# Minibinder design against a Streptomyces lipocalin-like protein

The target was a lipocalin-like domain-containing protein from Streptomyces.

Target sequence: MPLPRSRSDRDAPSPLPAAAGVWRALVRRPRETSTATFVLGPRGTAVLLSGTAGHGSWSTTDTGVFSYRITEPLIGADGRCTGWVDVDQTGVLRGAVFTSRGVSRVHDARGVLRSRVPVAVLARRWE

Starting binder sequence: MVRFFRLRGLDAEVIDARVVNLGDYMQVYVLIEARSGSSRSLYLVVIEFRPDGSVKIRVDKIR

Modelled complex:
Amino acid sequence: MPLPRSRSDRDAPSPLPAAAGVWRALVRRPRETSTATFVLGPRGTAVLLSGTAGHGSWSTTDTGVFSYRITEPLIGADGRCTGWVDVDQTGVLRGAVFTSRGVSRVHDARGVLRSRVPVAVLARRWE
Amino acid sequence: MVRFFRLRGLDAEVIDARVVNLGDYMQVYVLIEARSGSSRSLYLVVIEFRPDGSVKIRVDKIR
């Protein structure tokens, strides 16, 4: 006697996933802070727009808590790919702002892990 | 790209764009704001130029 009501309650339309949207961000690393735009799609796509671009996925992990993982190619001054960064972040959403923290893993073009960089993000919803 | 949205009656503006060139594989990311009257929508357009010469376009409505 499974009631469609209980399934409907579980499937009840929530607002767009809370972190979905476009975010202007400050990205803080140990020796530098930079700006970036994060695009978190309503179906779980994640895109990072900075000096270059990367993509991956995001998901809600608890109320107001989400995670995202993005692979960003590193492009040298000559325009050649010199490696990539695996961005791995856990974020907390509060209204029109999120903060997130994680470690970015930097790989060279051969796939050798060269460094782990702690990264903090402070982002405000665009518009 | 903007012409595509204008043909659909939308006033569109590119907010951000990035090109990632990986040799014989290239990606273009375009964030577009589109308006119709008082409505505003945000789209992410990803264009892939693949090694076999094909072009793949994905449009994701963000908001």
């Amino acid at each position: 006697m499974p009631l469609p009501r209980s399934r409907s309650d579980r499937d009840a339309p929530s607002p767009l996933p809370a972190a979905a949207g476009v975010w202007r961000a400050l990205v803080r690393r140990p020796r530098e802070t930079s700006t970036a735009t994060f695009v978190l799609g309503p179906r779980g796509t994640a895109v990072l727009l900075s000096g270059t671009a990367g993509h991956g996925s995001w998901s809600t992990t608890d109320t107001g808590v989400f995670s995202y993982r993005i692979t960003e190619p590193l492009i040298g001054a000559d325009g050649r790919c010199t490696g990539w960064v695996d961005v791995d972040q856990t974020g907390v959403l509060r209204g029109a702002v999120f903060t997130s923290r994680g470690v970015s893993r930097v790989h060279d073009a051969r796939g050798v892990l060269r460094s782990r960089v702690p990264v903090a993000v402070l982002a405000r919803r665009w518009e | 790209m903007v012409r595509f949205f204008r043909l659909r009656g939308l006033d569109a503006e590119v907010i951000d764009a990035r090109v990632v060139n990986l040799g014989d594989y290239m990606q273009v990311y375009v964030l577009i704001e589109a308006r119709s009257g008082s409505s505003r929508s945000l789209y992410l357009v990803v264009i892939e130029f693949r090694p076999d010469g094909s072009v793949k376009i994905r449009v994701d409505k963000i908001r």

All structures and changes in binding were predicted by computer, and none was measured in the lab.

## 1. R18L

R18L was annotated as strongly affinity-reducing in the prediction. On the binder's first strand, R18 had lain against target L49, S50, T52 and A53 and hydrogen-bonded to the S50 backbone. With leucine there, the binder could not be placed reliably. Leucine is shorter and its side chain cannot donate a hydrogen bond, which may explain the loss. The starting design remained the parent sequence.

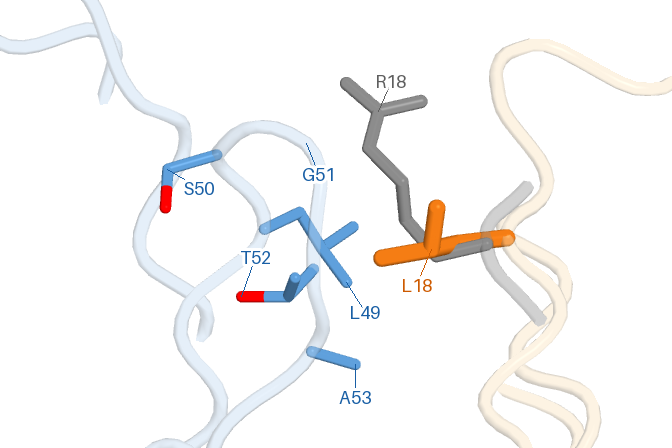
R18L beside target L49, S50, T52 and A53, with the old side chain in gray, the new one in orange and target residues in blue. Only one of the repeated predictions is pictured each time, with dashes for its possible hydrogen bonds; the description keeps to bonds found in a majority of the models.

## 2. L22F+Y29W

Following L22F+Y29W, the modelled complex was far less stable. The binder's loop residue L22 had touched target P73 and C81, while Y29, on its second strand, had covered target V47, L49 and A53 and hydrogen-bonded to H55. The mutant had no well-defined binding mode and was dropped. Both swaps added bulk and may have crowded the interface, but their effects could not be separated.

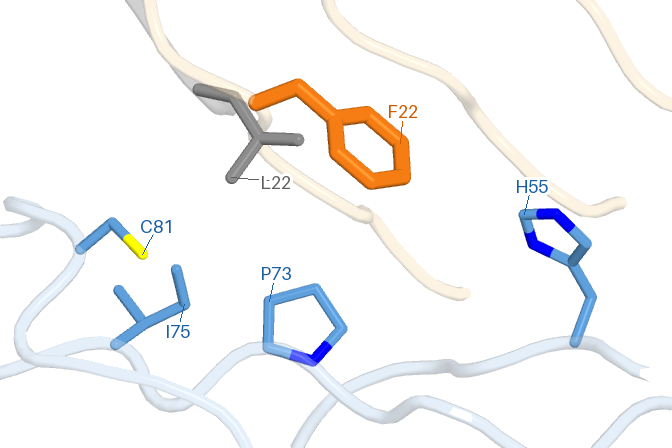
L22F overlaid on the parent's pose, with target H55, P73, I75 and C81.

## 3. R18Y+Y29N

On a quick computational pass, R18Y+Y29N seemed to hurt binding badly. Binder R18 and Y29 had both rested on target L49 and A53, and each had supplied a hydrogen bond. No dependable arrangement emerged for the mutant, which was discarded. Losing either arginine's flexible reach or the broad ring at position 29 could have been responsible.

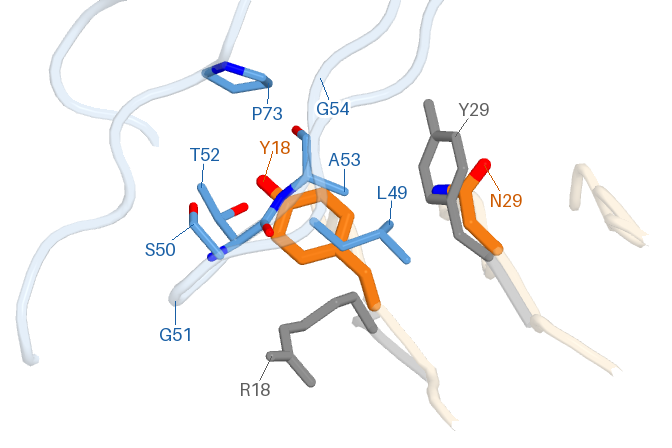
R18Y+Y29N overlaid on the parent's pose, with target L49 through G54 and P73.

## 4. V20A+I62R

With V20A+I62R introduced, the binder's predicted affinity fell. V20 on its first strand had met target A53 and P73, and I62 on its fourth had met target G21 and V39. The mutant sat differently, with neither new residue in lasting contact. Shrinking one nonpolar side chain and putting a charge in place of another probably cost hydrophobic packing, though neither swap was tested alone. The parent sequence was kept.

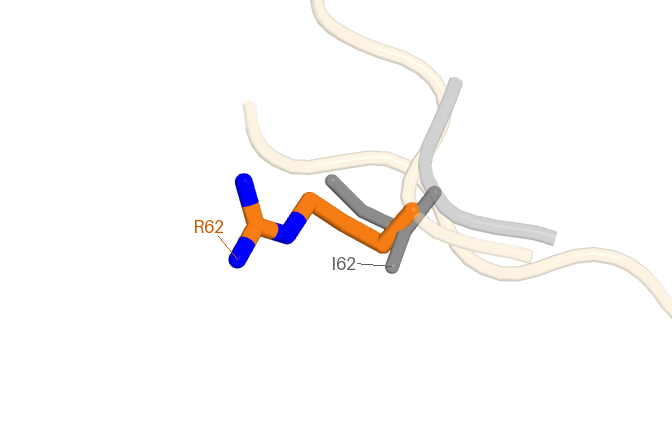
I62R with the parent overlaid on the mutant's pose and no target residue near enough to draw.

## 5. R18V+L44M

Given R18V+L44M, the binder was expected to bind much worse. Its L44, on the third strand, had nestled against target V39 and V47, while R18 had reached the target's S50 backbone. The mutant's position was uncertain, and it was set aside. The earlier R18L result suggested that losing arginine could suffice, so the effect of methionine remained unknown.

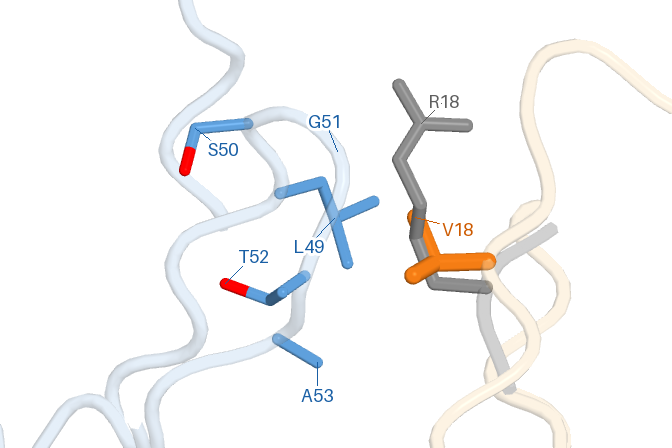
R18V beside target L49, S50, G51, T52 and A53.

## 6. A17V+D60E

The computed annotation for A17V+D60E was affinity-enhancing. Binder position 17 had no persistent target contact before or after. On the fourth strand, D60 had hydrogen-bonded to target T45, whereas the longer E60 only grazed target G41, P42, R43 and T45. Binder R18 also lost contact with target A53.

These contacts did not explain the gain. Valine favors β-strands more than alanine, and glutamate more than aspartate, so either swap might have steadied the binder's sheet. Both were carried forward in the new parent sequence.

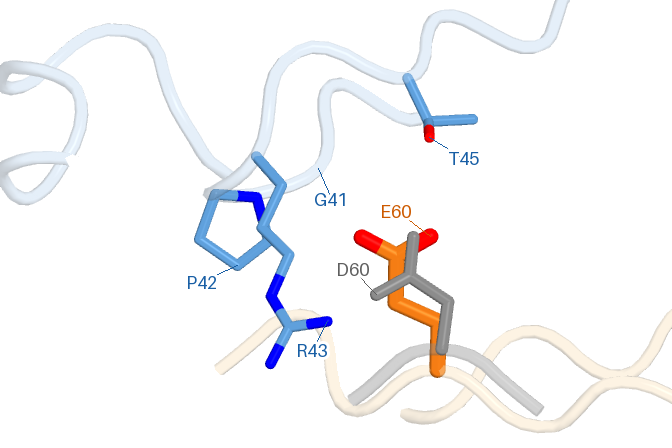
D60E beside target G41, P42, R43 and T45.

## 7. R18Y

After R18Y, the complex was predicted to be much less stable. Binder R18 had still lain along target L49, S50 and T52, bonded to the S50 backbone, but the mutant found no convincing fit and was not kept. Tyrosine can donate a hydrogen bond, yet it failed as leucine had, suggesting that arginine's reach, shape or charge mattered.

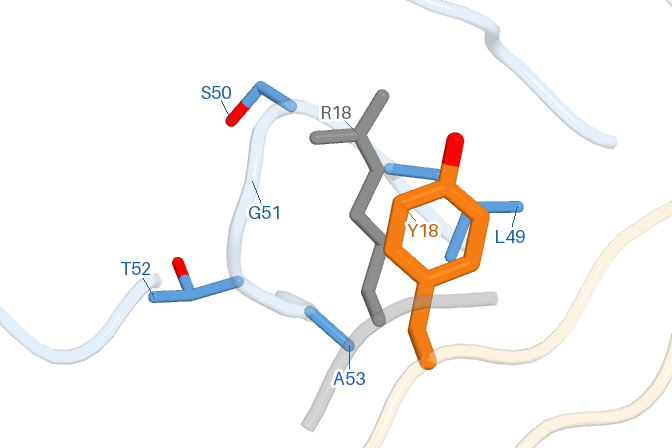
R18Y beside the target stretch from L49 to A53.

## 8. L42F

At first look, L42F seemed to help predicted binding. On the binder's third strand, F42 leaned on target V22 and W126, just as leucine had. Elsewhere, binder L31 gained contact with target V39, and binder R63 with target G21. The larger ring plausibly covered the valine and tryptophan more fully and seated the sheet more closely. This mutant became the parent sequence.

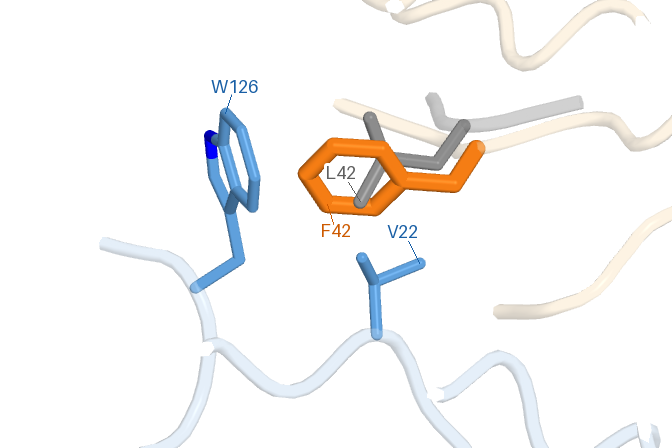
L42F beside target V22 and W126.

## 9. R58F

With R58F in place, computed affinity held roughly steady. R58, on the binder's fourth strand, had made no consistent contact, whereas phenylalanine reached target P4 and T45. Binder R18, L22 and E60 also picked up target A53, P73 and P42, respectively. The added contacts brought no evident benefit, and the swap was not adopted.

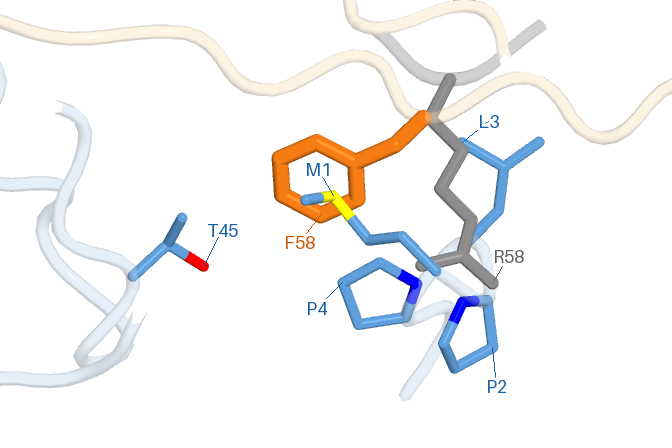
R58F beside target M1 through P4 and T45.

## 10. Q27R

A binder given Q27R was predicted to bind about as well as before. Q27, on its second strand, had no regular partner on the target. Arginine just brushed target H55, and binder R18 regained target A53. Such a glancing touch probably offered little, and the parent sequence stayed unchanged.

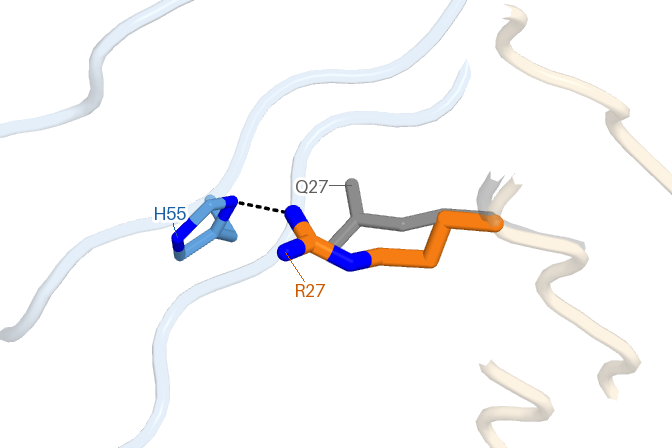
Q27R beside target H55.

## 11. S38D+R58F

S38D+R58F was annotated as essentially affinity-neutral in the model. Binder loop position 38 engaged the target with neither side chain, while F58 rested on target T45. Binder R18, L22 and Y29 added contacts with target A53, P73 and G54, respectively. As with R58F alone, wider contact did not mean tighter predicted binding. Neither swap was retained.

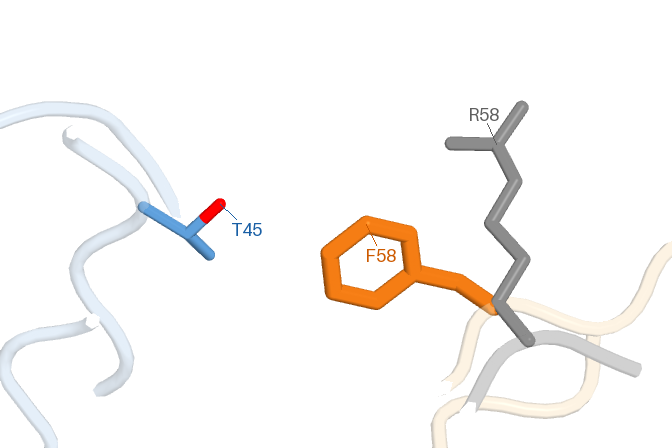
R58F beside target T45.

## 12. V46I

Following V46I, the modelled complex was about equally stable. V46, on the binder's third strand, had lacked a lasting contact, and isoleucine's extra carbon only skimmed target V47. Binder R18 and L22 regained target A53 and P73, respectively. The position seemed too peripheral for this small extension to matter, and valine stayed.

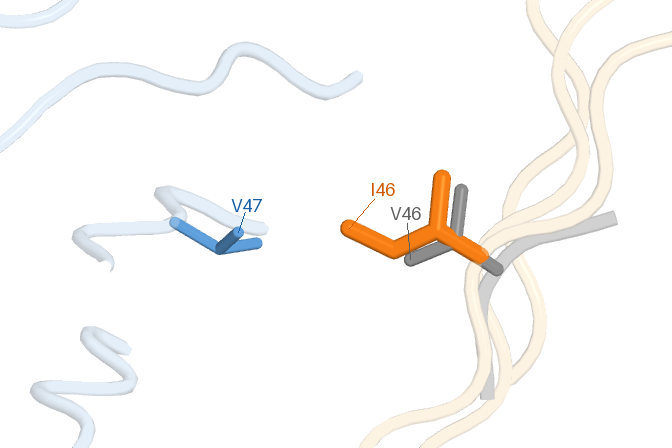
V46I beside target V47.

## 13. R3E

On a quick reading of the prediction, R3E seemed binding-neutral. Position 3 lay in the binder's helix, where neither arginine nor glutamate maintained contact with the target. That probably explained why even a charge reversal made little difference. The swap was not carried forward.

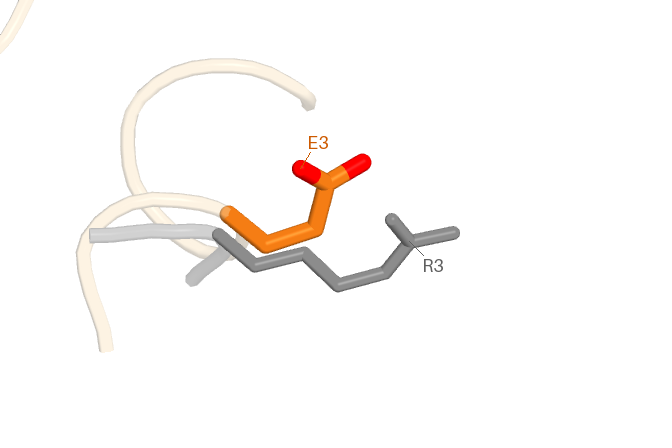
R3E, with no target residue near enough to draw.

## 14. F42D+I62L

Once F42D+I62L was introduced, predicted affinity fell sharply. Binder F42 had covered target V22 and W126, and binder I62 had fitted against target G21, V39 and G41. The mutant could not be positioned with confidence and was rejected. Burying aspartate against a nonpolar patch would be costly, making it the likelier cause, but leucine's different branching could also have contributed.

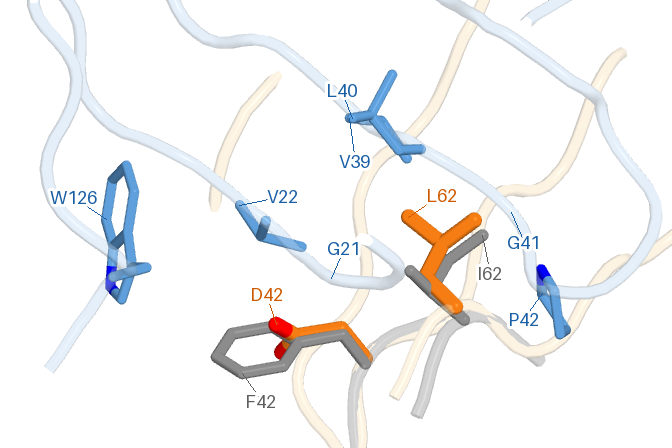
F42D+I62L overlaid on the parent's pose, with target G21, V22, V39, G41 and W126.

## 15. L22S+Y29W

Given L22S+Y29W, the binder was expected to bind far worse. In the parent sequence, L22 had touched target C81, and Y29 had spanned target V47, L49 and A53. No trustworthy complex emerged, and the mutant was dropped. Both mutants containing Y29W fared badly, perhaps because tryptophan was too large, but both also lacked L22, so the cause stayed ambiguous.

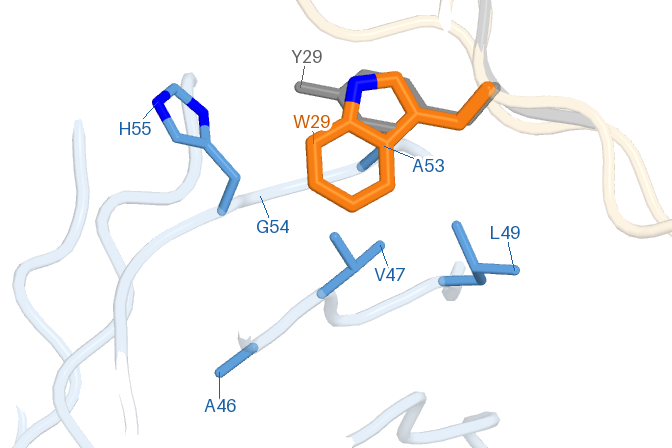
Y29W overlaid on the parent's pose, with target V47, L49, A53 and H55.

## 16. L22A+F42I

The predicted annotation for L22A+F42I was strongly affinity-reducing. Binder L22 had reached target C81, and binder F42 had lain on target V22 and W126, but the mutant had no settled placement. Alanine may have been too short, or β-branched isoleucine a poor substitute for a flat ring, or both. The parent sequence was retained.

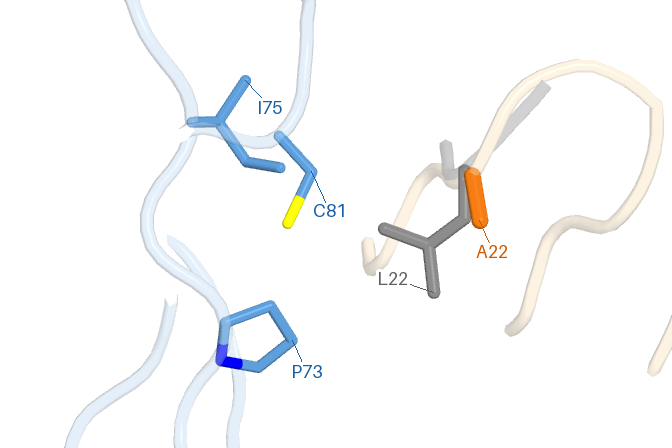
L22A overlaid on the parent's pose, with target P73, I75 and C81.

## 17. L31F

After L31F, the computed complex was far less stable. L31, on the binder's second strand, had sat among target V22, V39 and L49. The mutant adopted another pose, in which F31 had no sustained contact, and was discarded. The same swap had helped at position 42, but this more central site apparently lacked room for a ring.

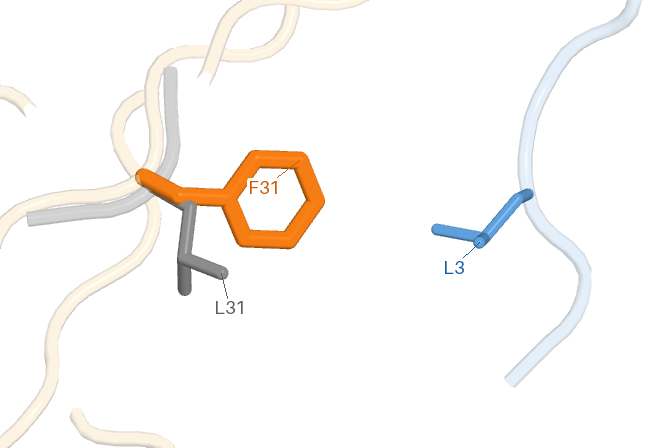
L31F with the parent overlaid on the mutant's pose, alongside target L3.

## 18. R63N

At a glance, R63N seemed neutral for predicted binding. The binder's last residue, R63, had touched target G21 while lying near the like charge of target R125. Asparagine kept no stable contact. Relief of repulsion may have offset the lost packing, or neither mattered much. The parent sequence kept its arginine.

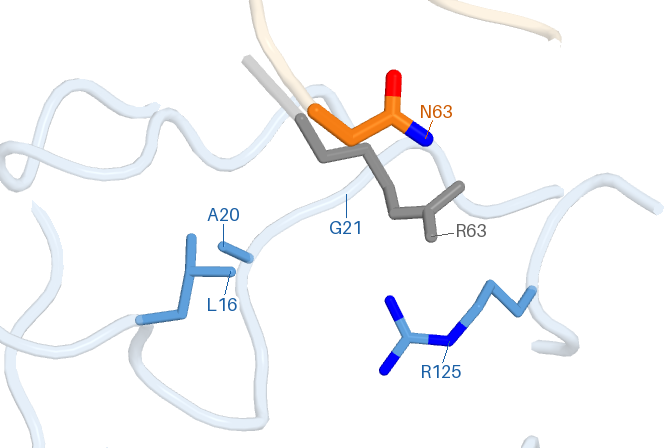
R63N with target L16, A20, G21 and R125.

## 19. I62A

With I62A introduced, modelled affinity dropped steeply. Binder I62 had lain against target G21, V39 and G41, whereas alanine held no contact and the binder shifted pose. Glycines leave the target's backbone exposed, and a substantial nonpolar side chain was probably needed to reach and cover it. The swap was not kept.

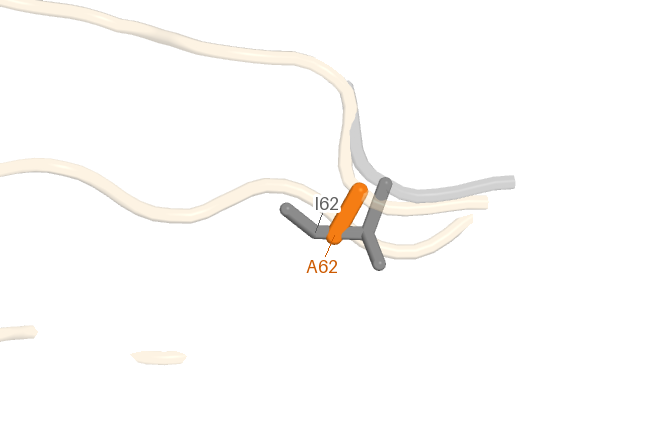
I62A with the parent overlaid on the mutant's pose and no target residue near enough to draw.

## The best design and what the target wanted

The best design carried A17V+D60E+L42F. It was predicted to bind far better than the starting design, with a confidently modelled interface.

Final binder sequence: MVRFFRLRGLDAEVIDVRVVNLGDYMQVYVLIEARSGSSRSFYLVVIEFRPDGSVKIRVEKIR

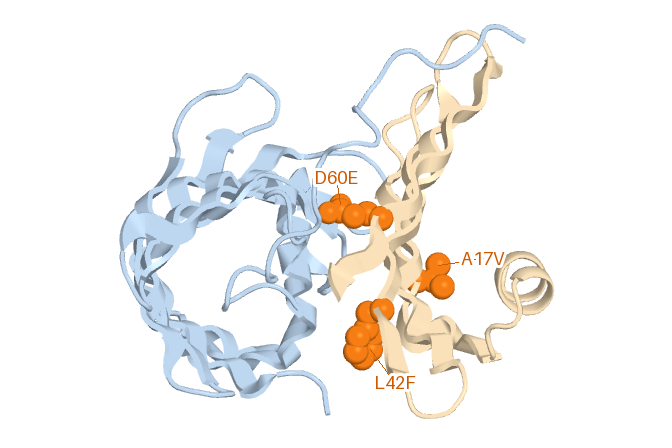
The final complex, with the target in pale blue, the binder in pale orange and the side chains from A17V+D60E+L42F as orange spheres.

The predictions favored a binder sheet whose nonpolar side chains closely matched target V22, V39, V47, L49 and W126. That meant phenylalanine at binder position 42, leucine rather than phenylalanine at 31, and isoleucine rather than alanine at 62. Binder V20, L22, Y29 and L44 extended this surface and looked worth keeping, although they were only changed in pairs of swaps.

Among polar residues, the predictions most clearly favored binder R18, hydrogen-bonded to the target's S50 backbone, since every mutant lacking it did far worse. Binder V17 and E60 were supported only as a pair, with E60 hydrogen-bonding to target T45 in the final model. A salt bridge from binder R40 to target E127 also appeared there but was never tested.

Swaps at binder positions 3, 27, 38, 46, 58 and 63 offered little, even when they added contacts. The predictions argued for preserving the central fit, and against replacing R18, enlarging L31, shrinking I62 or, on the weaker evidence of paired swaps, putting a charge at binder position 42 or 62.